How do you grip a surface where greasy side chains sit right beside charged ones? Covering the greasy patches frees water, but covering a charge strips away water that it would rather keep. That was the problem posed by a stretch of helices and loops on the HTH gntR-type domain of the fatty acid metabolism regulator protein from Vibrio cholerae serotype O1.

The target sequence: KSPAGFAEKYIIESIWNGRFPPGSILPAERELSELIGVTRTTLREVLQRLARDGWLTIQHGKPTKVNQF

The starting binder, an antibody Fv: VH: EVQLVESGGGLVQPGGSLRLSCAASGFTFKKFFMNWVRQAPGKGLEWVGEIGPKFFGYTTHYAESVKGRFTISRDDSKNSLYLQMNSLKTEDTAVYYCARTEAFARYNDPEPDRDMPWGQGTTVTVSS VL: DIVMTQTPLSLSVTPGQPASISCKSSQSLKSFVAGDKRNWVLQKPGQSPQRLIYEVSNRASGVPDRFSGSGSGTDFTLKISRVEAEDVGVYYCMQDNKGWTFGQGTKLEIK

Computed backbone of the complex, before any changes:
């Protein structure tokens, strides 16, 4: 429904179905926002939330990584 | 017009190897997941595996029956999908189809392309 | 692993009569992002497979309106309101949420 809700579910479902496997590197923010169809600002908010919830590791200047579990 | 054309089928002995190709045209090949599906004589459809586009790191997934023996690859510059089959068994005898997924759903796009095209298939026979 | 269980496996129908094929998936196939990932595929004799129905109830392009789909929970059904000679072939239910999985197929024949 909301752009943020859609993007969050998109990424979580892609992790669970193996399209973004644990330990892998997510695409760059620009490309990922274009794929999902949301703004980069919306995507950044979602990525921060997913990192806080333990799905991702975000480090300044480095690609975002899908956590191992 | 979307077209998928498989090639490389033939007769091979058990334990042998064979490489199938699928030539794609009429769509932006590099943006889609691609699949191999097979059908043994007189039997139903069986999924073999998939490969994702570069955006998804060319991730692959395989049916348990072929894992470790088959490798799916792609060359986006040639609009081509491949299936490398090693350690072939008689039960691998089948018609092999390549097939394209529908387009990805996006938040800001009204309706994704729902076409799911299949090729005509190429026949692999594994026999002594 | 997702299992698709299809019934019946064979169906013989008098032309002009209705037909119904059922499928049960071992788990939910609803995707918040991608919609419902349950499909019906037809393979006519000597031809490649083609998708008839996507997202449980939507007809693919060019599919006649005598074909319809419905479902609830993990059960879904393909119906043909009036079977015609050109409808012969093997019908597969199929999921495309996590890899692809096909049912065993239902062979439709004309009496």
């Amino acid at each position: 429904k909301s752009p943020a809700g859609f993007a969050e579910k998109y990424i979580i479902e892609s992790i669970w179905n193996g399209r973004f496997p644990p330990g892998s590197i997510l695409p760059a923010e620009r490309e990922l926002s274009e794929l999902i169809g949301v703004t980069r600002t919306t995507l950044r908010e979602v990525l921060q939330r997913l990192a806080r919830d333990g799905w991702l590791t975000i480090q300044h200047g480095k690609p975002t990584k899908v956590n191992q579990f | 017009e979307v077209q998928l054309v498989e090639s490389g089928g033939g007769l091979v002995q058990p334990g042998g190897s064979l490489r199938l190709s699928c030539a794609a045209s009429g769509f932006t090949f590099k943006k889609f997941f691609m699949n191999w599906v097979r059908q043994a004589p007189g039997k139903g459809l069986e999924w073999v595996g998939e490969i994702g586009p570069k955006f998804f790191g060319y991730t692959t997934h395989y049916a348990e029956s072929v894992k470790g023996r088959f490798t799916i690859s792609r060359d986006d510059s040639k609009n081509s999908l491949y299936l490398q089959m090693n350690s072939l068994k008689t039960e691998d005898t089948a018609v092999y189809y390549c097939a394209r997924t529908e387009a990805f759903a996006r938040y800001n796009d009204p309706e994704p392309d729902r076409d799911m095209p299949w090729g005509q298939g190429t026949t692999v026979t594994v026999s002594s | 692993d997702i299992v698709m269980t299809q019934t019946p496996l064979s169906l013989s129908v008098t032309p002009g009569q209705p037909a119904s094929i059922s499928c049960k998936s071992s788990q939910s196939l609803k995707s918040f992002v991608a919609g419902d990932k349950r499909n019906w595929v037809l393979q006519k004799p000597g031809q490649s497979p083609q998708r008839l129905i996507y997202e449980v109830s939507n007809r693919a392009s060019g599919v006649p309106d005598r074909f319809s789909g419905s479902g609830s929970g993990t059960d879904f059904t393909l119906k043909i309101s009036r079977v015609e000679a050109e409808d012969v072939g093997v019908y597969y239910c199929m999921q495309d949420n996590k890899g692809w999985t096909f049912g065993q197929g239902t062979k439709l024949e004309i009496k």

Every structure here came from a computer model, and every effect on binding was predicted from those structures rather than measured. Binder residues carry a VH or VL label, unlabelled residues belong to the target, and numbering runs sequentially along each chain. Each trial edited the best design so far, called the template, and was compared with it.

With isoleucine in place of VH Phe55 and lysine in place of VH Arg106, the modelled complex seemed more tightly bound. In CDR-H2, the isoleucine kept the ring's contacts with Pro27, Glu31 and Leu35 but gave up Phe20 and Leu32. In CDR-H3, the lysine preserved a hydrogen bond to the Glu34 backbone and added packing against Leu35 and Ile36. Neither edit could be credited alone, and both entered the template.

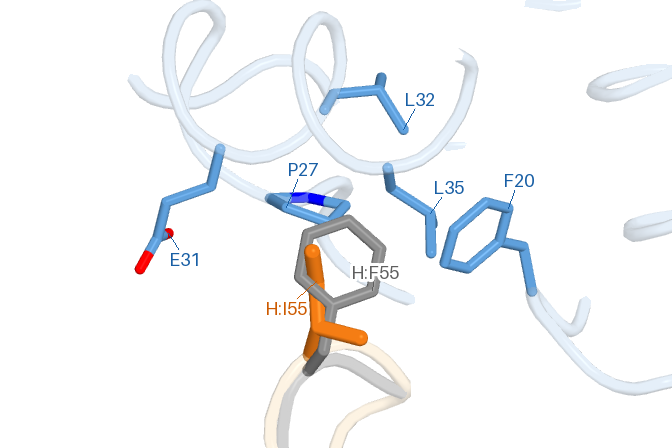
Isoleucine in place of VH Phe55 near Pro27, Glu31 and Leu35, with the old side chain gray, the new one orange and target residues blue. These views use one predicted model apiece and draw its polar contacts as dashes; only those that persist from model to model count as bonds in the text.

For glutamine in place of VH Phe33, tryptophan in place of VH Phe56 and arginine in place of VL Lys98, the predicted binding outlook was negative. The glutamine, in CDR-H1, lost the old ring's contact with Arg19. The tryptophan held Arg19 and Phe20 but missed Leu35, while the arginine, in CDR-L3, only grazed Trp16 and Asn17, as lysine had. Contacts gained elsewhere apparently did not compensate.

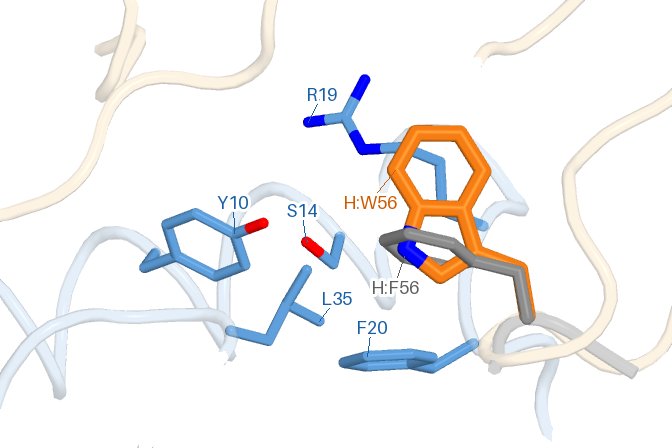
Tryptophan in place of VH Phe56, beside Arg19, Phe20 and Leu35.

Next came aspartate in place of VH Thr59 and valine in place of VH Asn108, and predicted affinity worsened sharply. The threonine had lain at the edge of Gly18 and Arg19, and the asparagine had rested on Gly37, their backbones hydrogen-bonded. The variant had no reliable modelled placement, so its contacts could not explain the drop.

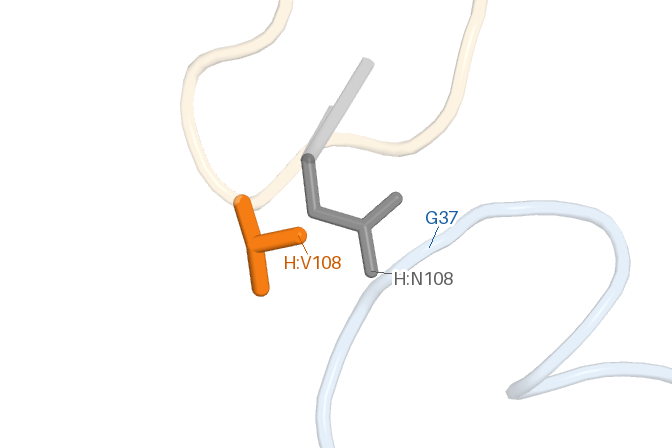
Valine in place of VH Asn108, near Gly37.

Leucine in place of VH Phe56 made predicted binding weaker. Phenylalanine had spanned Arg19, Phe20 and Leu35, whereas leucine reached only Phe20, and the framework residue VH His61 lost its hold on Gly18. Being hydrophobic was apparently not enough here: shape and reach seemed to matter too.

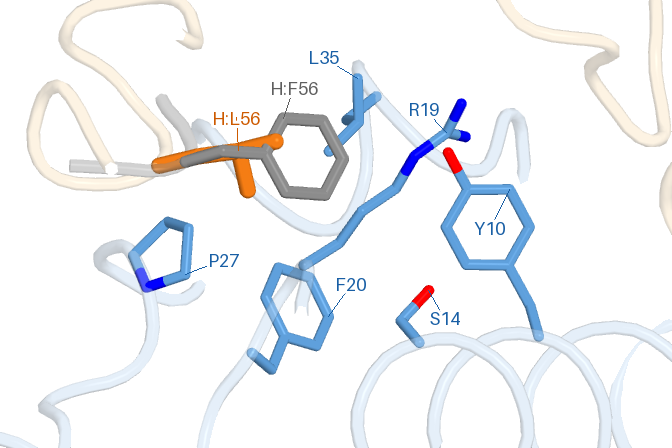
Leucine in place of VH Phe56, with Arg19, Phe20 and Leu35.

For leucine in place of both VH Asn108 and VL Val33, the computed call was probably worse. VH Leu108 let go of Gly37. In CDR-L1, valine had nestled among Phe6, Lys9, Tyr10 and Glu13, but the longer leucine met Lys9 and Ile12, and VL Ser31 lost its hydrogen bond to Glu13. Either edit could have been responsible.

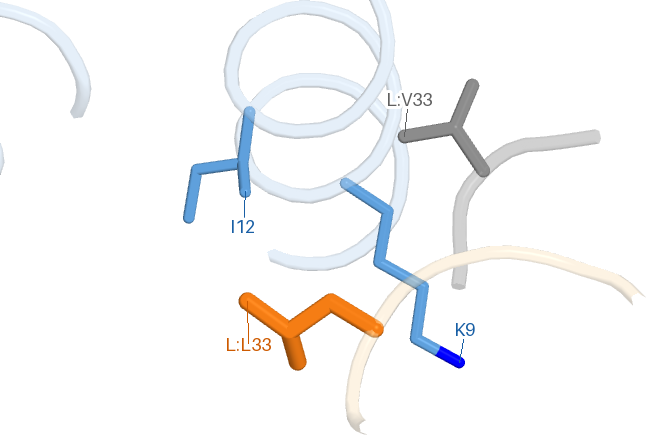
Leucine in place of VL Val33 near Lys9 and Ile12, with the old binder laid onto the new pose.

Consider tyrosine in place of VL Lys98, which tended to leave predicted binding alone. The ring settled against Asn17, which lysine had only brushed. Elsewhere, VH His61 came away from Gly18 and VL Val33 from Lys9, perhaps cancelling the gain. The template stayed as it was.

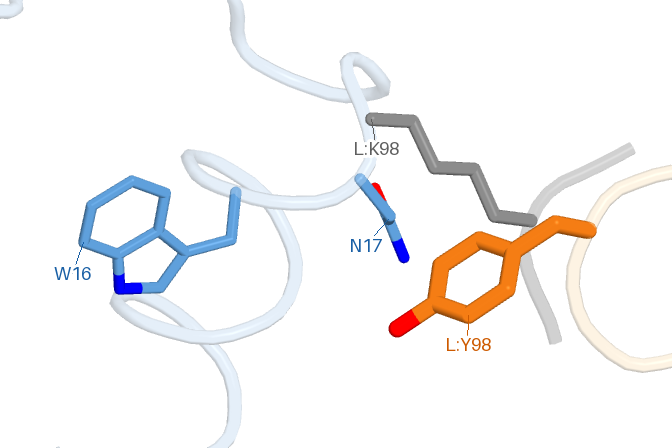
Tyrosine in place of VL Lys98, beside Trp16 and Asn17.

With valine in place of VH Ile55, proline in place of VH Lys106 and serine in place of VL Phe32, the modelled complex seemed more loosely bound. Valine fell short of Glu31, and proline, which has no hydrogen-bond donor, lost the bond to Glu34. Serine added a hydrogen bond to Glu13 but surrendered the ring's packing against Lys1 and Lys9. Each edit removed something, so the blame could not be assigned.

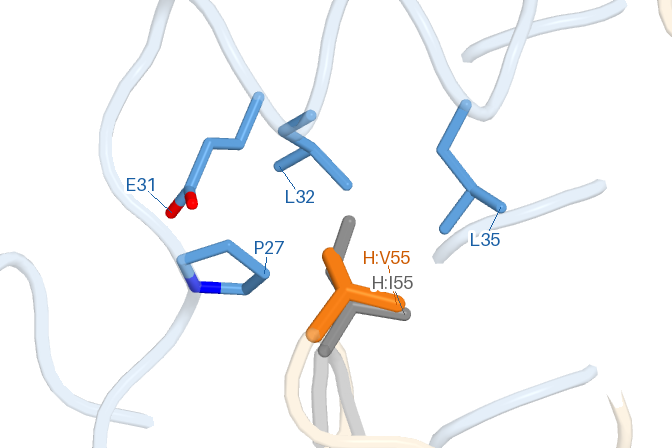
Valine in place of VH Ile55, near Pro27, Glu31 and Leu35.

The predicted outlook for methionine in place of VH Tyr107 and arginine in place of VL Lys98 was neutral. Methionine lost Ser2 and the hydrogen bond to Lys1, yet still covered Pro3, Phe6 and Val38 and kept the backbone bond to Ile36. Arginine drew closer to Trp16 and Asn17, possibly offsetting the hydrogen bonds lost along CDR-H3. Neither edit was kept.

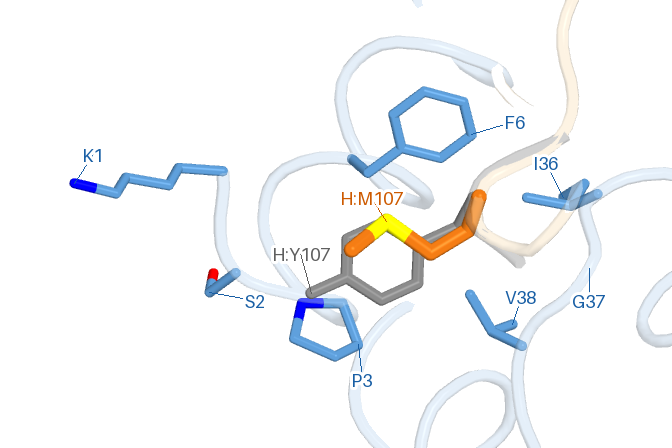
Methionine in place of VH Tyr107, among Lys1, Pro3, Phe6, Ile36 and Val38.

Valine in place of VH Ile55 was then tried alone, and predicted affinity worsened. Shorter by one carbon, it again touched Pro27 and Leu35 but not Glu31, and CDR-L1 lost contacts across the interface. This suggested that the extra reach of isoleucine mattered, and that valine had contributed to the earlier loss.

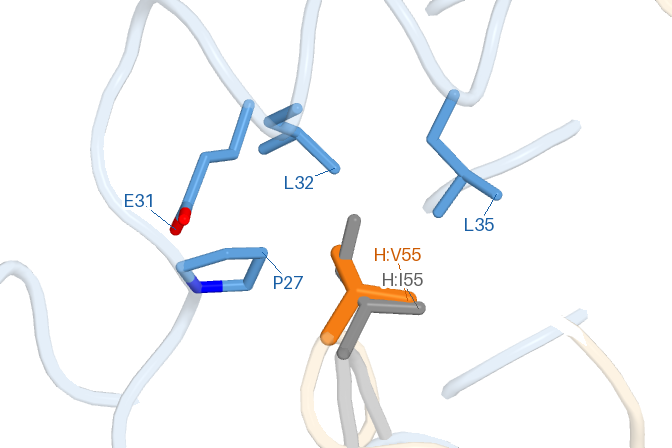
Valine in place of VH Ile55, with Pro27, Glu31, Leu32 and Leu35.

Leucine in place of VH Asn108 and valine in place of VL Phe32 made predicted binding no different. The leucine again released Gly37, while the valine lost Lys1 and the backbone bond to Glu13 and only skimmed Lys9. VL Ala34 picked up Glu13, but the contacts did not really explain why so much loss was tolerated. The template was unchanged.

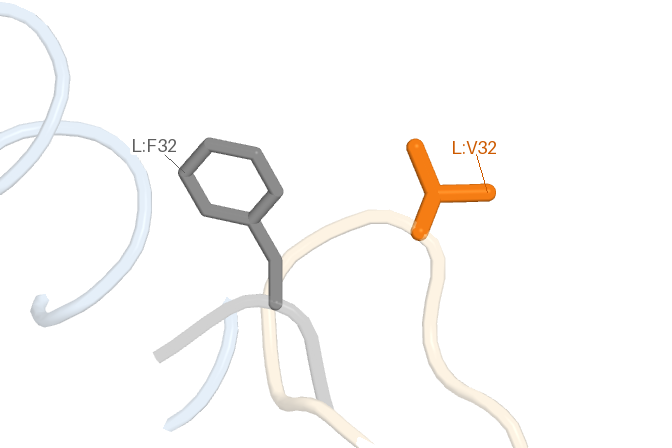
Valine in place of VL Phe32, with the old binder laid onto the new pose and no target residue close enough to draw.

On serine in place of VH Asn108 and methionine in place of VL Val33, the computed call was no difference. Serine kept the existing hold on Gly37 and added a hydrogen bond to its backbone. Methionine lost Phe6 and Tyr10, although VH Phe104 gained contact with Tyr10 and Glu13. The trades appeared to balance, and neither edit went forward.

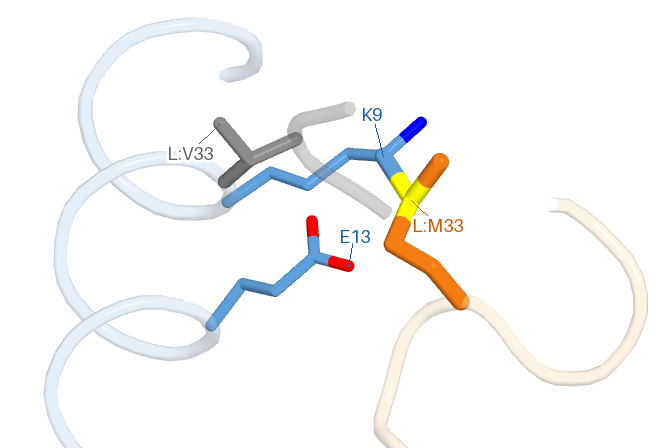
Methionine in place of VL Val33 near Lys9 and Glu13, with the old binder laid onto the new pose.

Consider glutamate in place of VH Thr101, proline in place of VH Ala105 and leucine in place of VL Phe32, which together improved predicted binding. Glutamate formed a salt bridge with Arg19, where threonine had made no lasting contact. Proline, like alanine, hardly met the target, though it may have stiffened CDR-H3. Leucine traded packing against Lys1 for Glu13, keeping Lys9 and the backbone bond to Glu13. All three joined the template, their separate shares unknown.

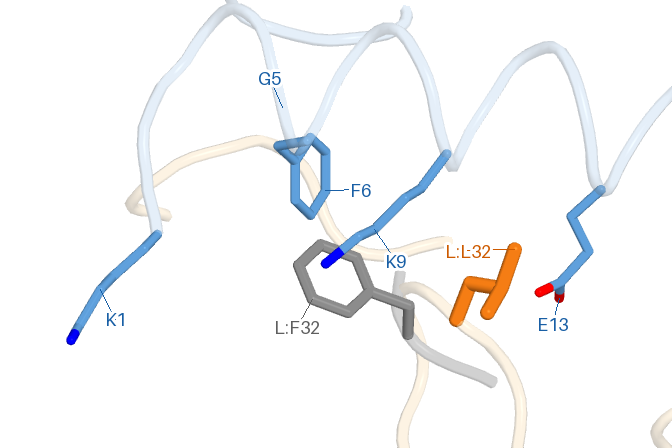
Leucine in place of VL Phe32, near Lys1, Lys9 and Glu13.

With valine in place of VH Phe56, tryptophan in place of VH Tyr107 and lysine in place of VL Leu32, the modelled complex seemed far more loosely bound. Valine retained only Phe20, and a salt bridge from VH Glu50 to Arg19 disappeared. Tryptophan packed much like tyrosine but lacked the hydrogen bond to Lys1. The new lysine lost Glu13 and scarcely reached Lys9, perhaps repelled by its like charge.

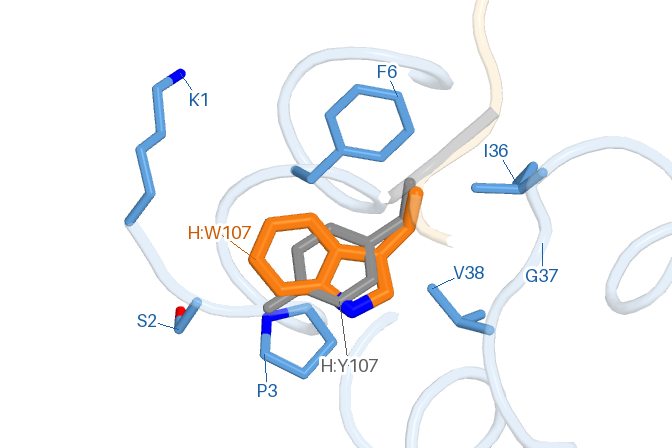
Tryptophan in place of VH Tyr107, among Lys1, Pro3, Phe6 and Val38.

For threonine in place of VH Ile55, serine in place of VH Thr59 and tyrosine in place of VL Leu32, the predicted outlook was negative. The smaller, polar VH Thr55 made only glancing contact with Pro27 and Leu35 and missed Glu31. Serine slipped back from Arg19, and tyrosine no longer packed against Glu13. The result fitted a need for nonpolar bulk at VH position 55, without isolating it.

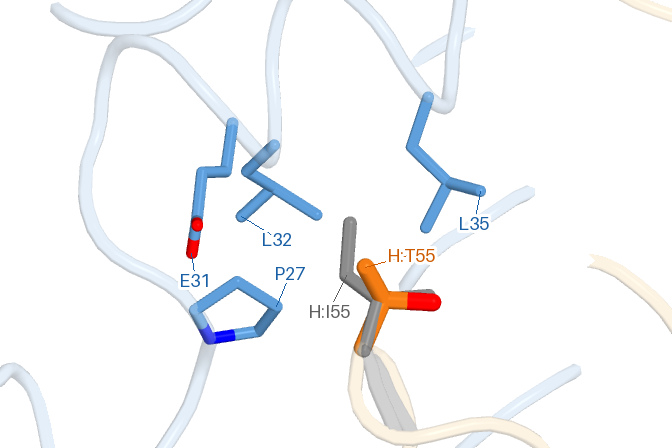
Threonine in place of VH Ile55, near Pro27, Glu31 and Leu35.

Aspartate in place of VH Phe56 followed, and predicted affinity fell steeply. No dependable bound arrangement emerged, so there were no new contacts to read. A short, charged side chain was presumably a poor substitute for a ring lying against Phe20 and Leu35, even with the positive Arg19 nearby.

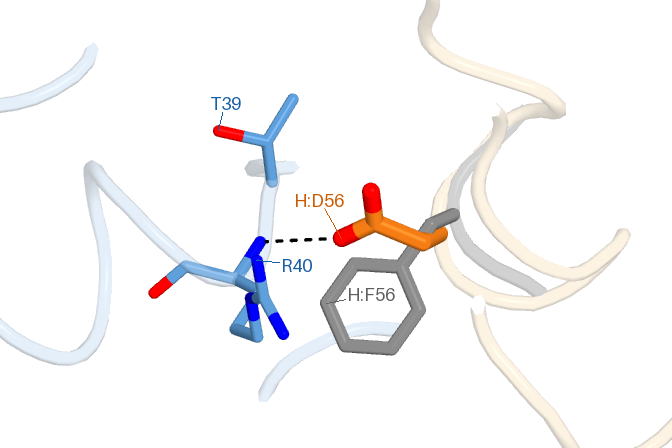
Aspartate in place of VH Phe56, with Thr39 and Arg40 drawn and the old binder laid onto the new pose.

Alanine in place of VH Glu101 and lysine in place of VL Asn58 left predicted binding about the same. Arg19 lost its salt bridges to VH Glu101 and VH Glu50, but VH Phe104 came to rest against it, and new hydrogen bonds reached the Gly18 and Gly37 backbones. VL position 58, in CDR-L2, made no steady contact either way. The salt bridges therefore looked replaceable, though the template kept its glutamate.

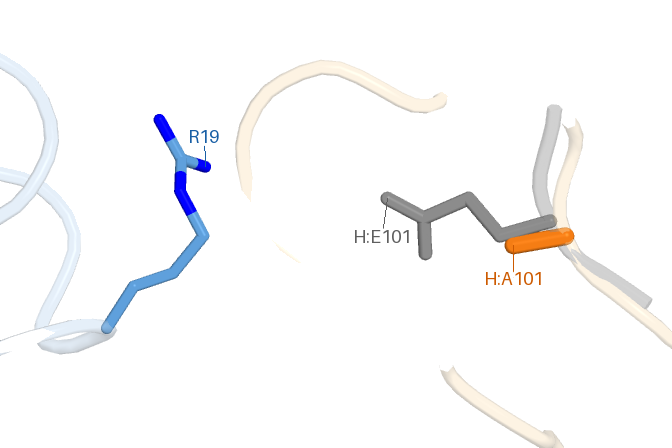
Alanine in place of VH Glu101, beside Arg19.

For leucine in place of VL Asn97, the computed call was slightly better. Asparagine had hovered near Glu13 and Asn17, whereas leucine lay against Trp16, and its neighbour VL Lys98 gained contact with the same ring. Covering that broad aromatic surface with a nonpolar side chain plausibly explained the small gain. The edit entered the template.

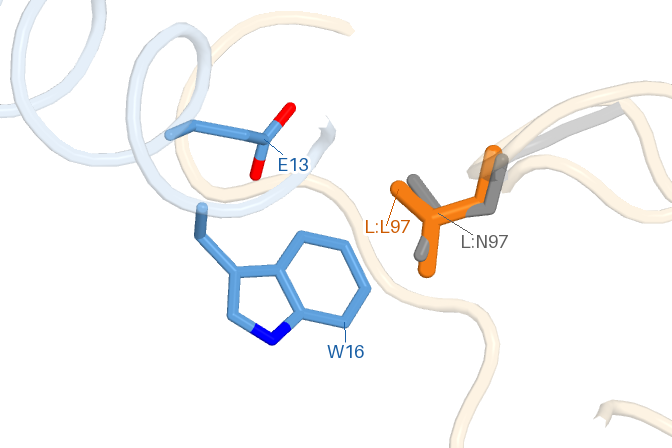
Leucine in place of VL Asn97, near Glu13 and Trp16.

Take lysine in place of VL Ser31 and asparagine in place of VL Lys98, a pair that probably worsened predicted binding. The new lysine exchanged serine's hydrogen bond to Glu13 for packing against Glu13 and Trp16. The asparagine kept Asn17 but lost Trp16, and VH Thr59 and VH His61 lost packing against the loop carrying Arg19, so no single cause stood out.

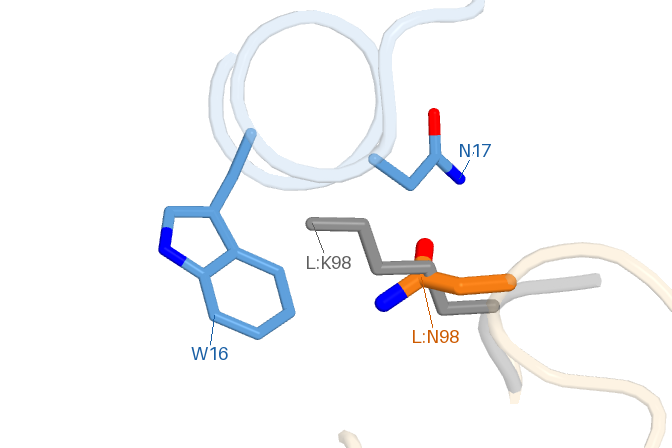
Asparagine in place of VL Lys98, beside Trp16 and Asn17.

With glutamate in place of VL Lys98, the modelled complex seemed just as tightly bound. Contact with Trp16 and Asn17 became faint, and VL Leu97 also left Trp16. The contacts did not explain why this cost so little, but tolerance of a reversed charge suggested that charge mattered little here. The edit was not kept.

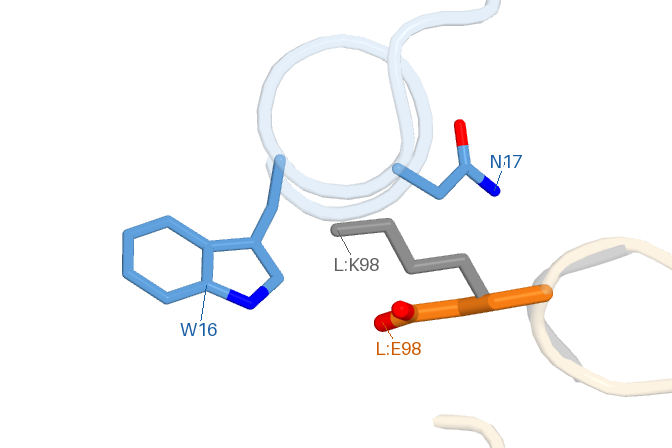
Glutamate in place of VL Lys98, near Trp16 and Asn17.

The best design overall carried VH Ile55, VH Glu101, VH Pro105, VH Lys106, VL Leu32 and VL Leu97. It was predicted to bind far better than the starting design, and its interface was modelled with confidence.

Its sequence: VH: EVQLVESGGGLVQPGGSLRLSCAASGFTFKKFFMNWVRQAPGKGLEWVGEIGPKIFGYTTHYAESVKGRFTISRDDSKNSLYLQMNSLKTEDTAVYYCAREEAFPKYNDPEPDRDMPWGQGTTVTVSS VL: DIVMTQTPLSLSVTPGQPASISCKSSQSLKSLVAGDKRNWVLQKPGQSPQRLIYEVSNRASGVPDRFSGSGSGTDFTLKISRVEAEDVGVYYCMQDLKGWTFGQGTKLEIK

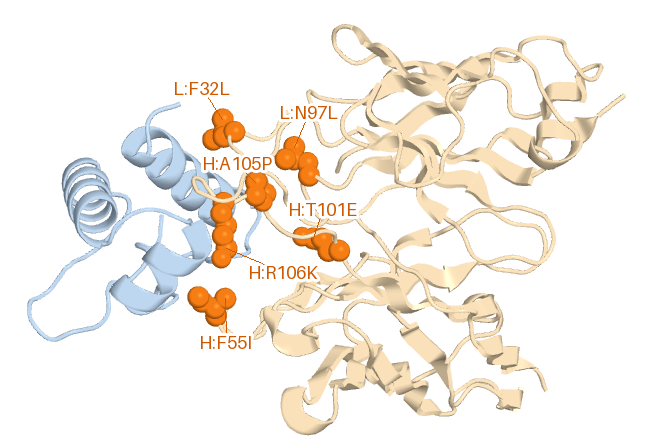
The whole final complex, with the target pale blue, the binder pale orange and side chains that differ from the start as orange spheres.

So what did this target want? Most clearly, the predictions favored well-fitted hydrophobic side chains in CDR-H2: phenylalanine at VH 56 to span Arg19, Phe20 and Leu35, and isoleucine at VH 55 to reach Pro27, Glu31 and Leu35. Single edits supported both, along with a slight preference for leucine at VL 97 against Trp16.

The other preferences came from combined edits and were less certain. The favored design covered Pro3, Phe6 and Val38 with the large VH Tyr107, bonded to the Glu34 backbone through VH Lys106, and laid VH Phe33 against Arg19. Along the helix bearing Lys9 and Glu13, it used the small, polar VL Ser31 beside the aliphatic VL Leu32 and VL Val33. Acidic partners for Arg19 were present but did not appear essential, and VL 98 accepted quite different side chains.

Above all, the predictions argued against shrinking VH 55 or VH 56, putting a charge at VH 56, or pairing aspartate at VH 59 with valine at VH 108. They favored keeping the patch around Phe20 and Leu35 snugly covered, with more freedom in the polar contacts around it.